The starting design is a nanobody that sits against helices and an adjoining loop of 13822_t:CDS:1, a protein from Gigasporaceae. The target sequence may be just one domain.

Target: MEHLCEDMFFAALKDYQCEKYEASFEKFKKAAYKYIANSKYKDYAKYYLALHYKLGKPIKNDKKAYELFNEVTRAQSDSKYKDYAKYHLALHYKDIKNYKNAYDLFNQVAKSNSRYNDDAKYMLAKCYESGRGVGKDYKRAFDIYLDLLGGKSHYENSDKKYYNKELEDDVKFKLANCYSNGQGVAKDDNKAYQLYLDLSKSKKY

Starting design: EVQLVESGGGLVQTGDSLRLSCAASGSDSTFVFMAWFRQAPGKQRELVARVKYSGSLDYADFAKVRFTISRDTAKQTVYLQMSSLRPEDTAVYYCAVYDLTNEYWGQGTQVTVSS

All structures and changes in binding described here are computed predictions, not experimental observations. Residues are numbered sequentially along each chain, without an antibody numbering scheme.

The binder's V32 and L100 form a hydrophobic patch against target L146, L149 and Y179, while F33 covers G150 and S153. In CDR2, Y53 and S54 hydrogen-bond to target D147, and R50 forms a salt bridge with E156. Binder E103 hydrogen-bonds to S153, and framework residues rest against the same target loop. Each variant edits the incumbent, the best design so far, and is compared with it.

L57T + E103D gives a predicted loss. Binder L57, in CDR2, has no steady contact, whereas E103, in CDR3, lies against target S153 and H154. A shorter aspartate may miss the hydrogen bond to S153, but the variant has no reliable pose, and neither edit can be singled out.

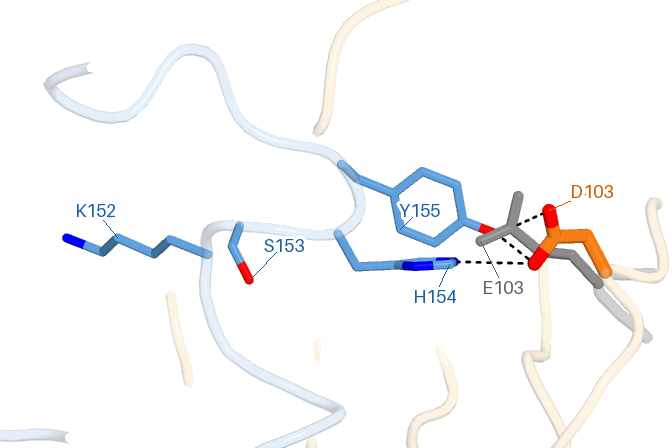
E103D near target S153 and H154, with the old side chain gray, the new one orange and target residues blue. These views use one predicted model apiece and draw its polar contacts as dashes; the text follows the consensus of the predictions, so the two can differ.

With V32F, the modelled interface deteriorates sharply. This CDR1 valine fits against target L146 and L149, and with phenylalanine the binder cannot be placed confidently. The ring is also hydrophobic, so its bulk is the likely problem.

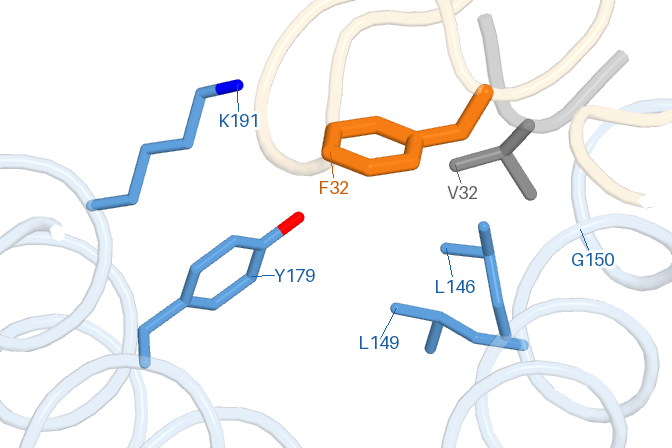
V32F beside target L146, L149 and G150.

F33A + E103D produces a large predicted gain and becomes the incumbent. In CDR1, A33 keeps the contact with target G150 but gives up S153, and D103 has no steady partner. The binder shifts: T30 gains a hydrogen bond to target K191, V32 reaches G150, and R50 loses its bond to the G150 backbone. Removing the ring may let the binder settle closer, although neither edit is tested alone.

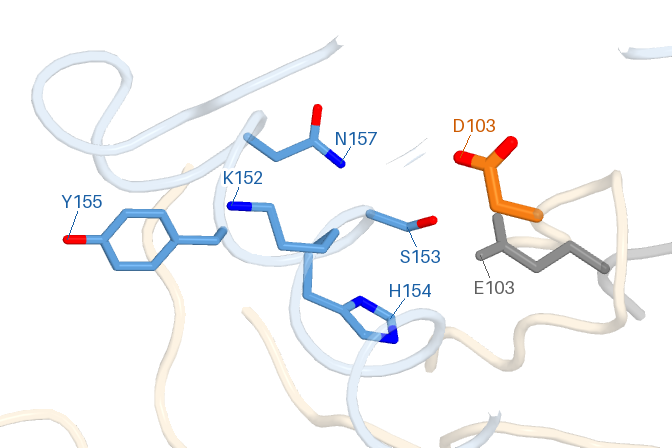
E103D beside target K152, S153, H154 and Y155.

The predicted effect of V32H + Y98N is strongly negative. In the incumbent, binder V32 touches target L149 and G150, and Y98 in CDR3 lies against S153 and H154. No dependable pose remains. Histidine, like phenylalanine, may crowd position 32, but asparagine also removes an aromatic contact.

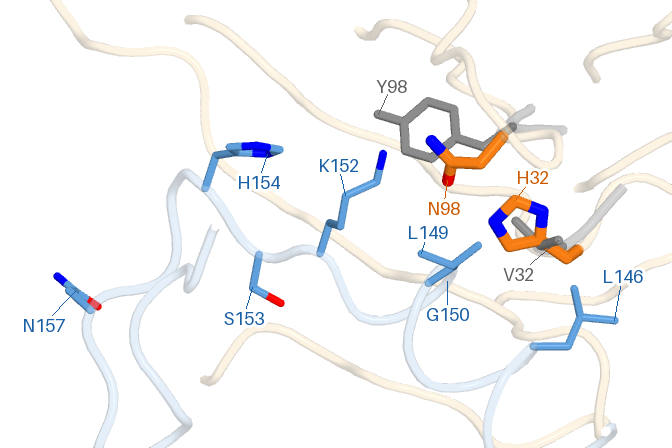
V32H and Y98N with target L149, G150, S153 and H154.

K52F + Y98S leads to a large predicted loss. Binder K52 rests on target D147, close to the like charge of K121. Phenylalanine would remove that repulsion but also a positive charge beside the aspartate, while serine offers little to cover S153 and H154. With no credible pose, either edit could be responsible.

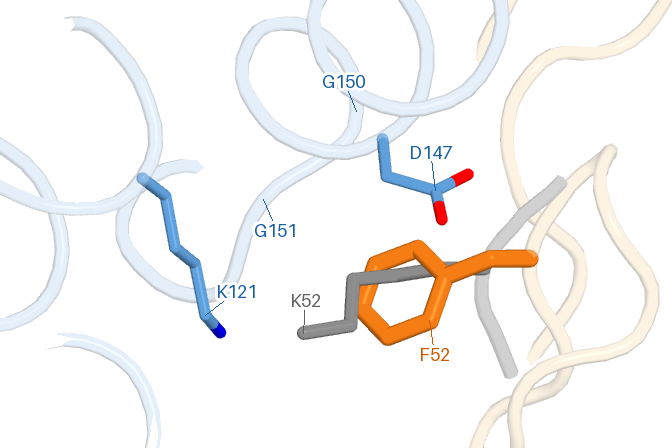
K52F near target K121 and D147.

A35S leaves the modelled interface about as good as before and is not kept. The CDR1 alanine has no steady contact, and serine only grazes target S153. Binder R50 and S56 gain hydrogen bonds, while T30 loses its bond to K191, so the changes may offset one another.

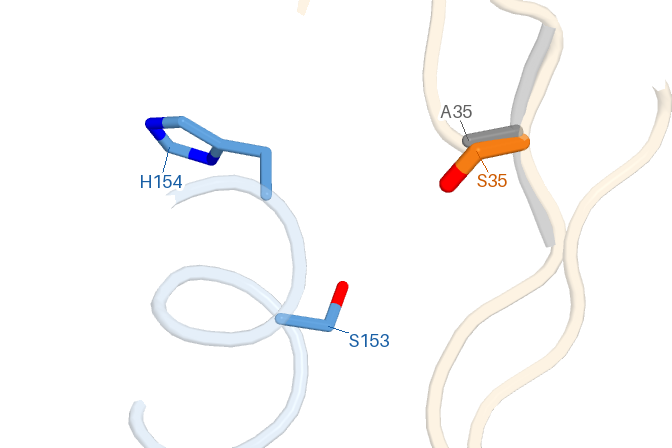
A35S near target S153 and H154.

For A33N + Y53E, the predicted loss is large, and the pose becomes uncertain. Binder A33 sits against target G150, while Y53 packs on L146 and bonds to D147 through its backbone. Asparagine may crowd the glycine, and glutamate would replace an aromatic surface with a negative charge near D147.

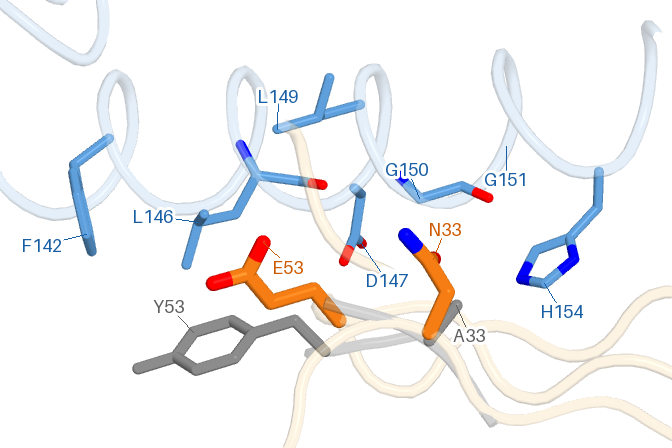
A33N and Y53E, overlaid on the incumbent's pose, near target L146, D147 and G150.

T30V has an essentially neutral predicted effect, and the incumbent stays. Valine resembles threonine in shape but lacks its hydroxyl, so the hydrogen bond from CDR1 to target K191 fades to a marginal contact. That bond appears dispensable.

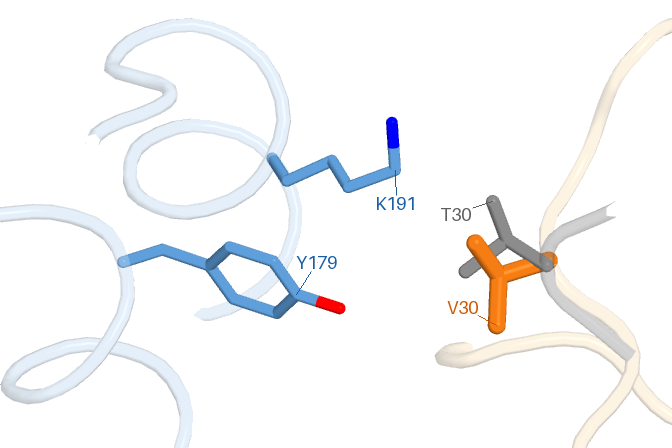
T30V near target Y179 and K191.

Under S54N + Y98H, the modelled interface deteriorates greatly. Binder S54 bonds to target D147 through both backbone and side chain, whereas N54 hardly reaches it. H98 loses the tyrosine's contacts with S153 and H154. As the pose shifts, K52 gains a salt bridge to D147, but Y53 loses its backbone bond there. The salt bridge apparently cannot make up for these combined losses.

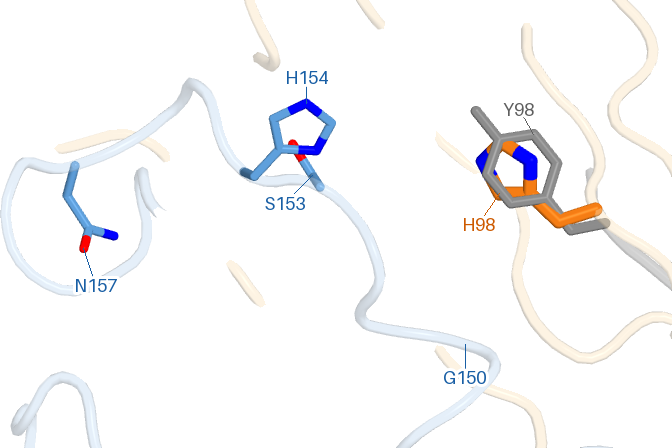
Y98H near target G150, S153 and H154.

A96N + T101H, both in CDR3, brings a large predicted loss. Binder T101 hydrogen-bonds to target Q194 and packs against Q194, L195 and D198, but histidine only skims this helix. N96 loses the alanine's faint contact with H154. The binder moves, and V32 leaves L149, suggesting that the larger side chains disturb the fit beyond their own sites.

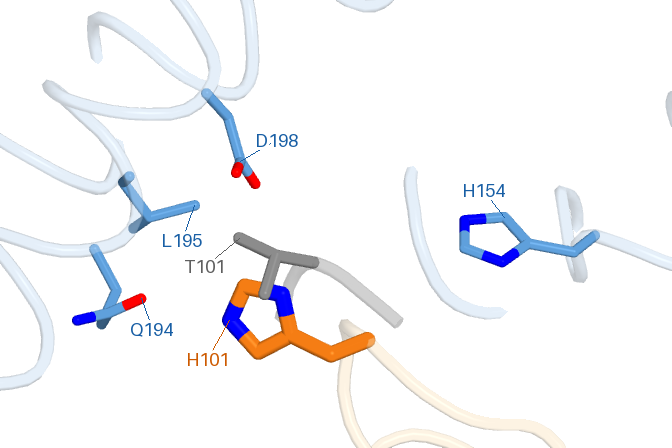
T101H beside target Q194, L195 and D198.

The predicted effect of A33I + S54D is heavily negative, with no trustworthy pose. Isoleucine adds branched bulk where binder A33 meets target G150. Aspartate puts a negative charge where S54 bonds to the acidic D147. Crowding and repulsion are both plausible causes.

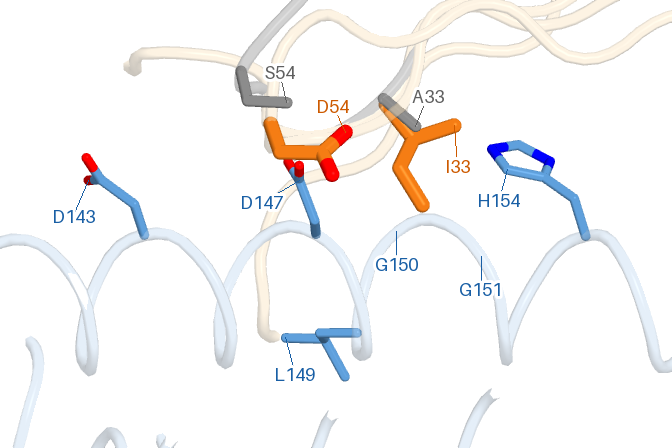
A33I and S54D, overlaid on the incumbent's pose, near target D147 and G150.

T101H alone gives a predicted loss. Histidine retains the threonine's packing on target Q194, L195 and D198, but hydrogen-bonds to D198 instead of Q194. Binder F37 and Y98 also lose contact with H154. Compact threonine seems to fit this helix better, and the heavier loss with A96N suggests that the asparagine adds its own cost.

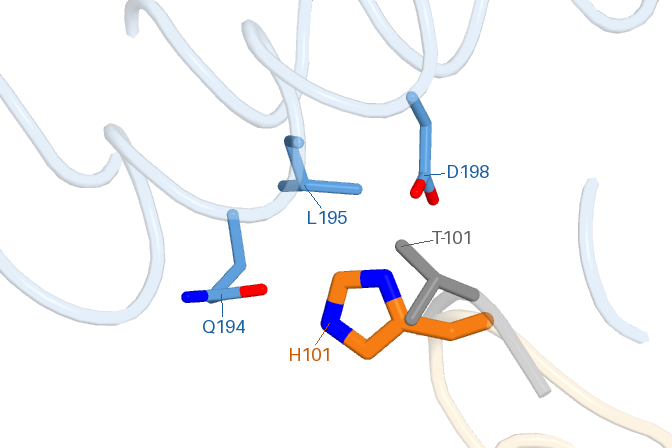
T101H against target Q194, L195 and D198.

With D28G + L100F, the modelled interface deteriorates severely. Glycine removes a marginal CDR1 contact with target K191. In CDR3, F100 keeps the leucine's contacts with Y179, K191 and L195 and adds L146, but neighbouring T101 loses its hold on Q194 and L195. The ring may gain its contact by displacing that neighbour, though this variant cannot separate the edits.

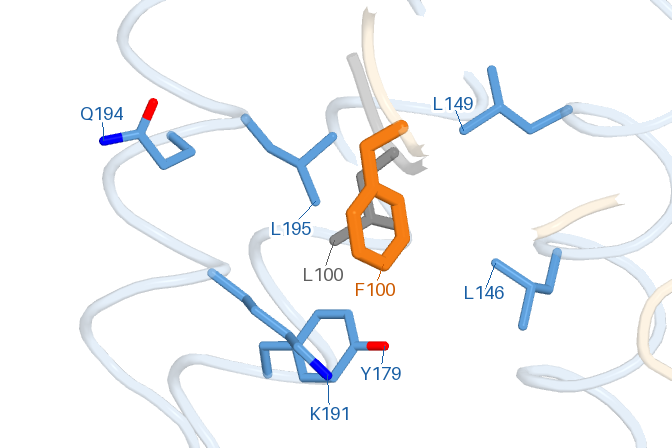
L100F among target L146, Y179, K191 and L195.

S54D + Y98D results in a large predicted loss and no settled pose. Aspartate again replaces the binder serine that bonds to target D147, and another replaces the tyrosine lying on S153 and H154. Added negative charge probably suits this partly acidic surface poorly, although each edit's share is unknown.

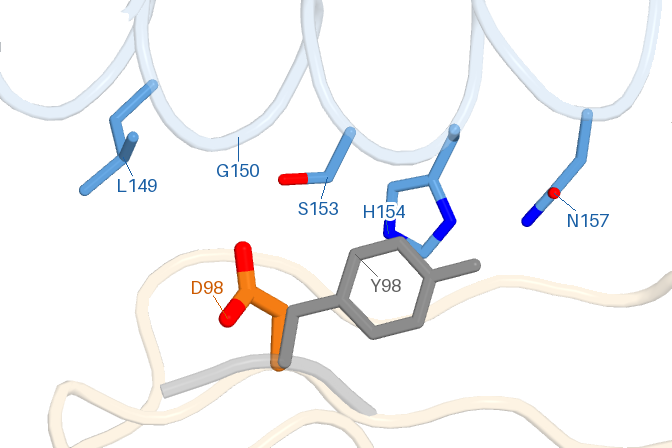
Y98D, overlaid on the incumbent's pose, near target S153 and H154.

Y98L makes no appreciable predicted difference and is not adopted. Leucine packs on target G150 and K152 in place of S153 and H154. Binder position 98 therefore seems not to need an aromatic ring, at least when other packing replaces it.

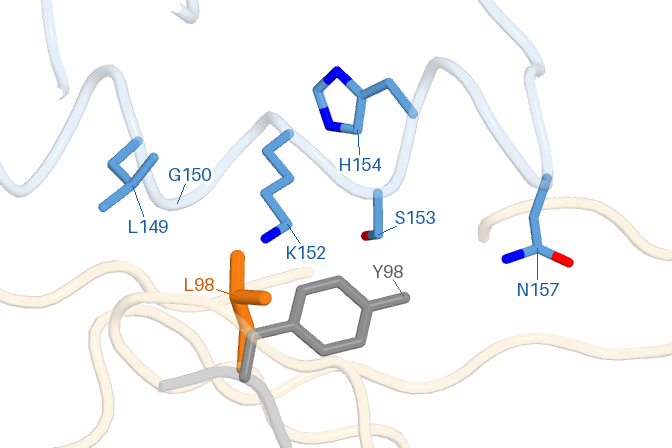
Y98L beside target G150, K152, S153 and H154.

With Y98K, the modelled interface improves, and this variant becomes the incumbent. Where tyrosine packed on target S153 and H154, lysine hydrogen-bonds to S153 and the L149 backbone and forms a salt bridge with E168. Binder R50 also bonds to the G150 backbone and pairs with E156. The likely advantage is a positive charge on a long, flexible side chain, which none of the other residues tried here offers.

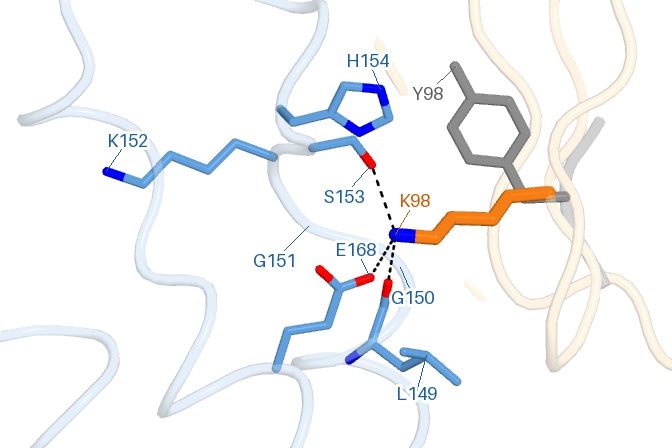
Y98K with target L149, S153 and E168.

D28G alone leaves predicted binding about the same, so the incumbent stands. Neither aspartate nor glycine steadily contacts the target from this CDR1 position. This points to L100F as the main cost in the earlier pair, although that pair was built on a different incumbent.

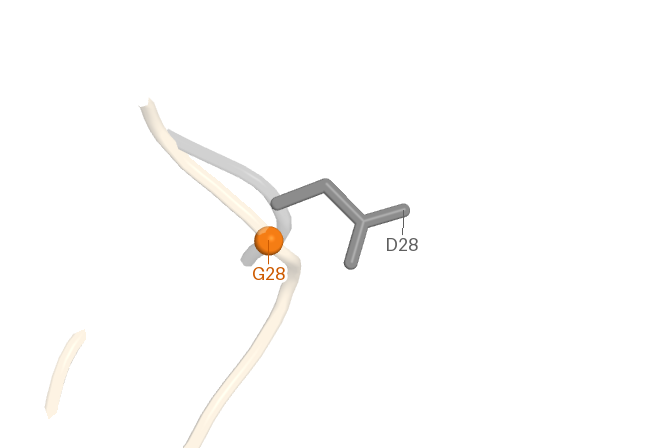
D28G, with no target residue close enough to be drawn.

The best design overall carries F33A + Y98K + E103D. Its predicted gain over the start is large, and its modelled interface, in which D103 now hydrogen-bonds to target Y155, is moderately confident.

Final design: EVQLVESGGGLVQTGDSLRLSCAASGSDSTFVAMAWFRQAPGKQRELVARVKYSGSLDYADFAKVRFTISRDTAKQTVYLQMSSLRPEDTAVYYCAVKDLTNDYWGQGTQVTVSS

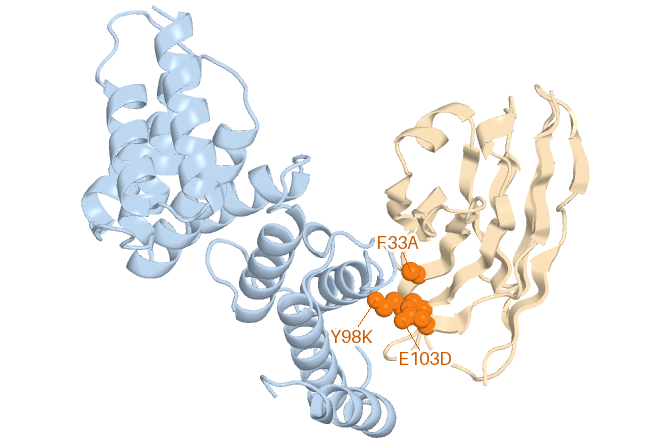
The final complex, with the target pale blue, the binder pale orange and side chains that differ from the start as orange spheres.

For this target, the predictions favor compact side chains against L149 and G150: valine at binder position 32 and, on the evidence of paired edits, alanine at 33. They favor lysine at 98, reaching target E168, S153 and the L149 backbone, alongside R50 paired with E156. Leucine at 100 and threonine at 101 suit the helical surface formed by target Y179, K191, Q194 and L195. Binder Y53 and S54 hold L146 and D147, and appear worth keeping, though they are changed only in pairs. Positions 28, 30 and 35 tolerate the edits tried.

The predictions disfavor rings at binder positions 32 and 101, and probably at 100. Less certainly, they argue against larger residues at 33, acidic residues facing target D147, and short polar residues at 98.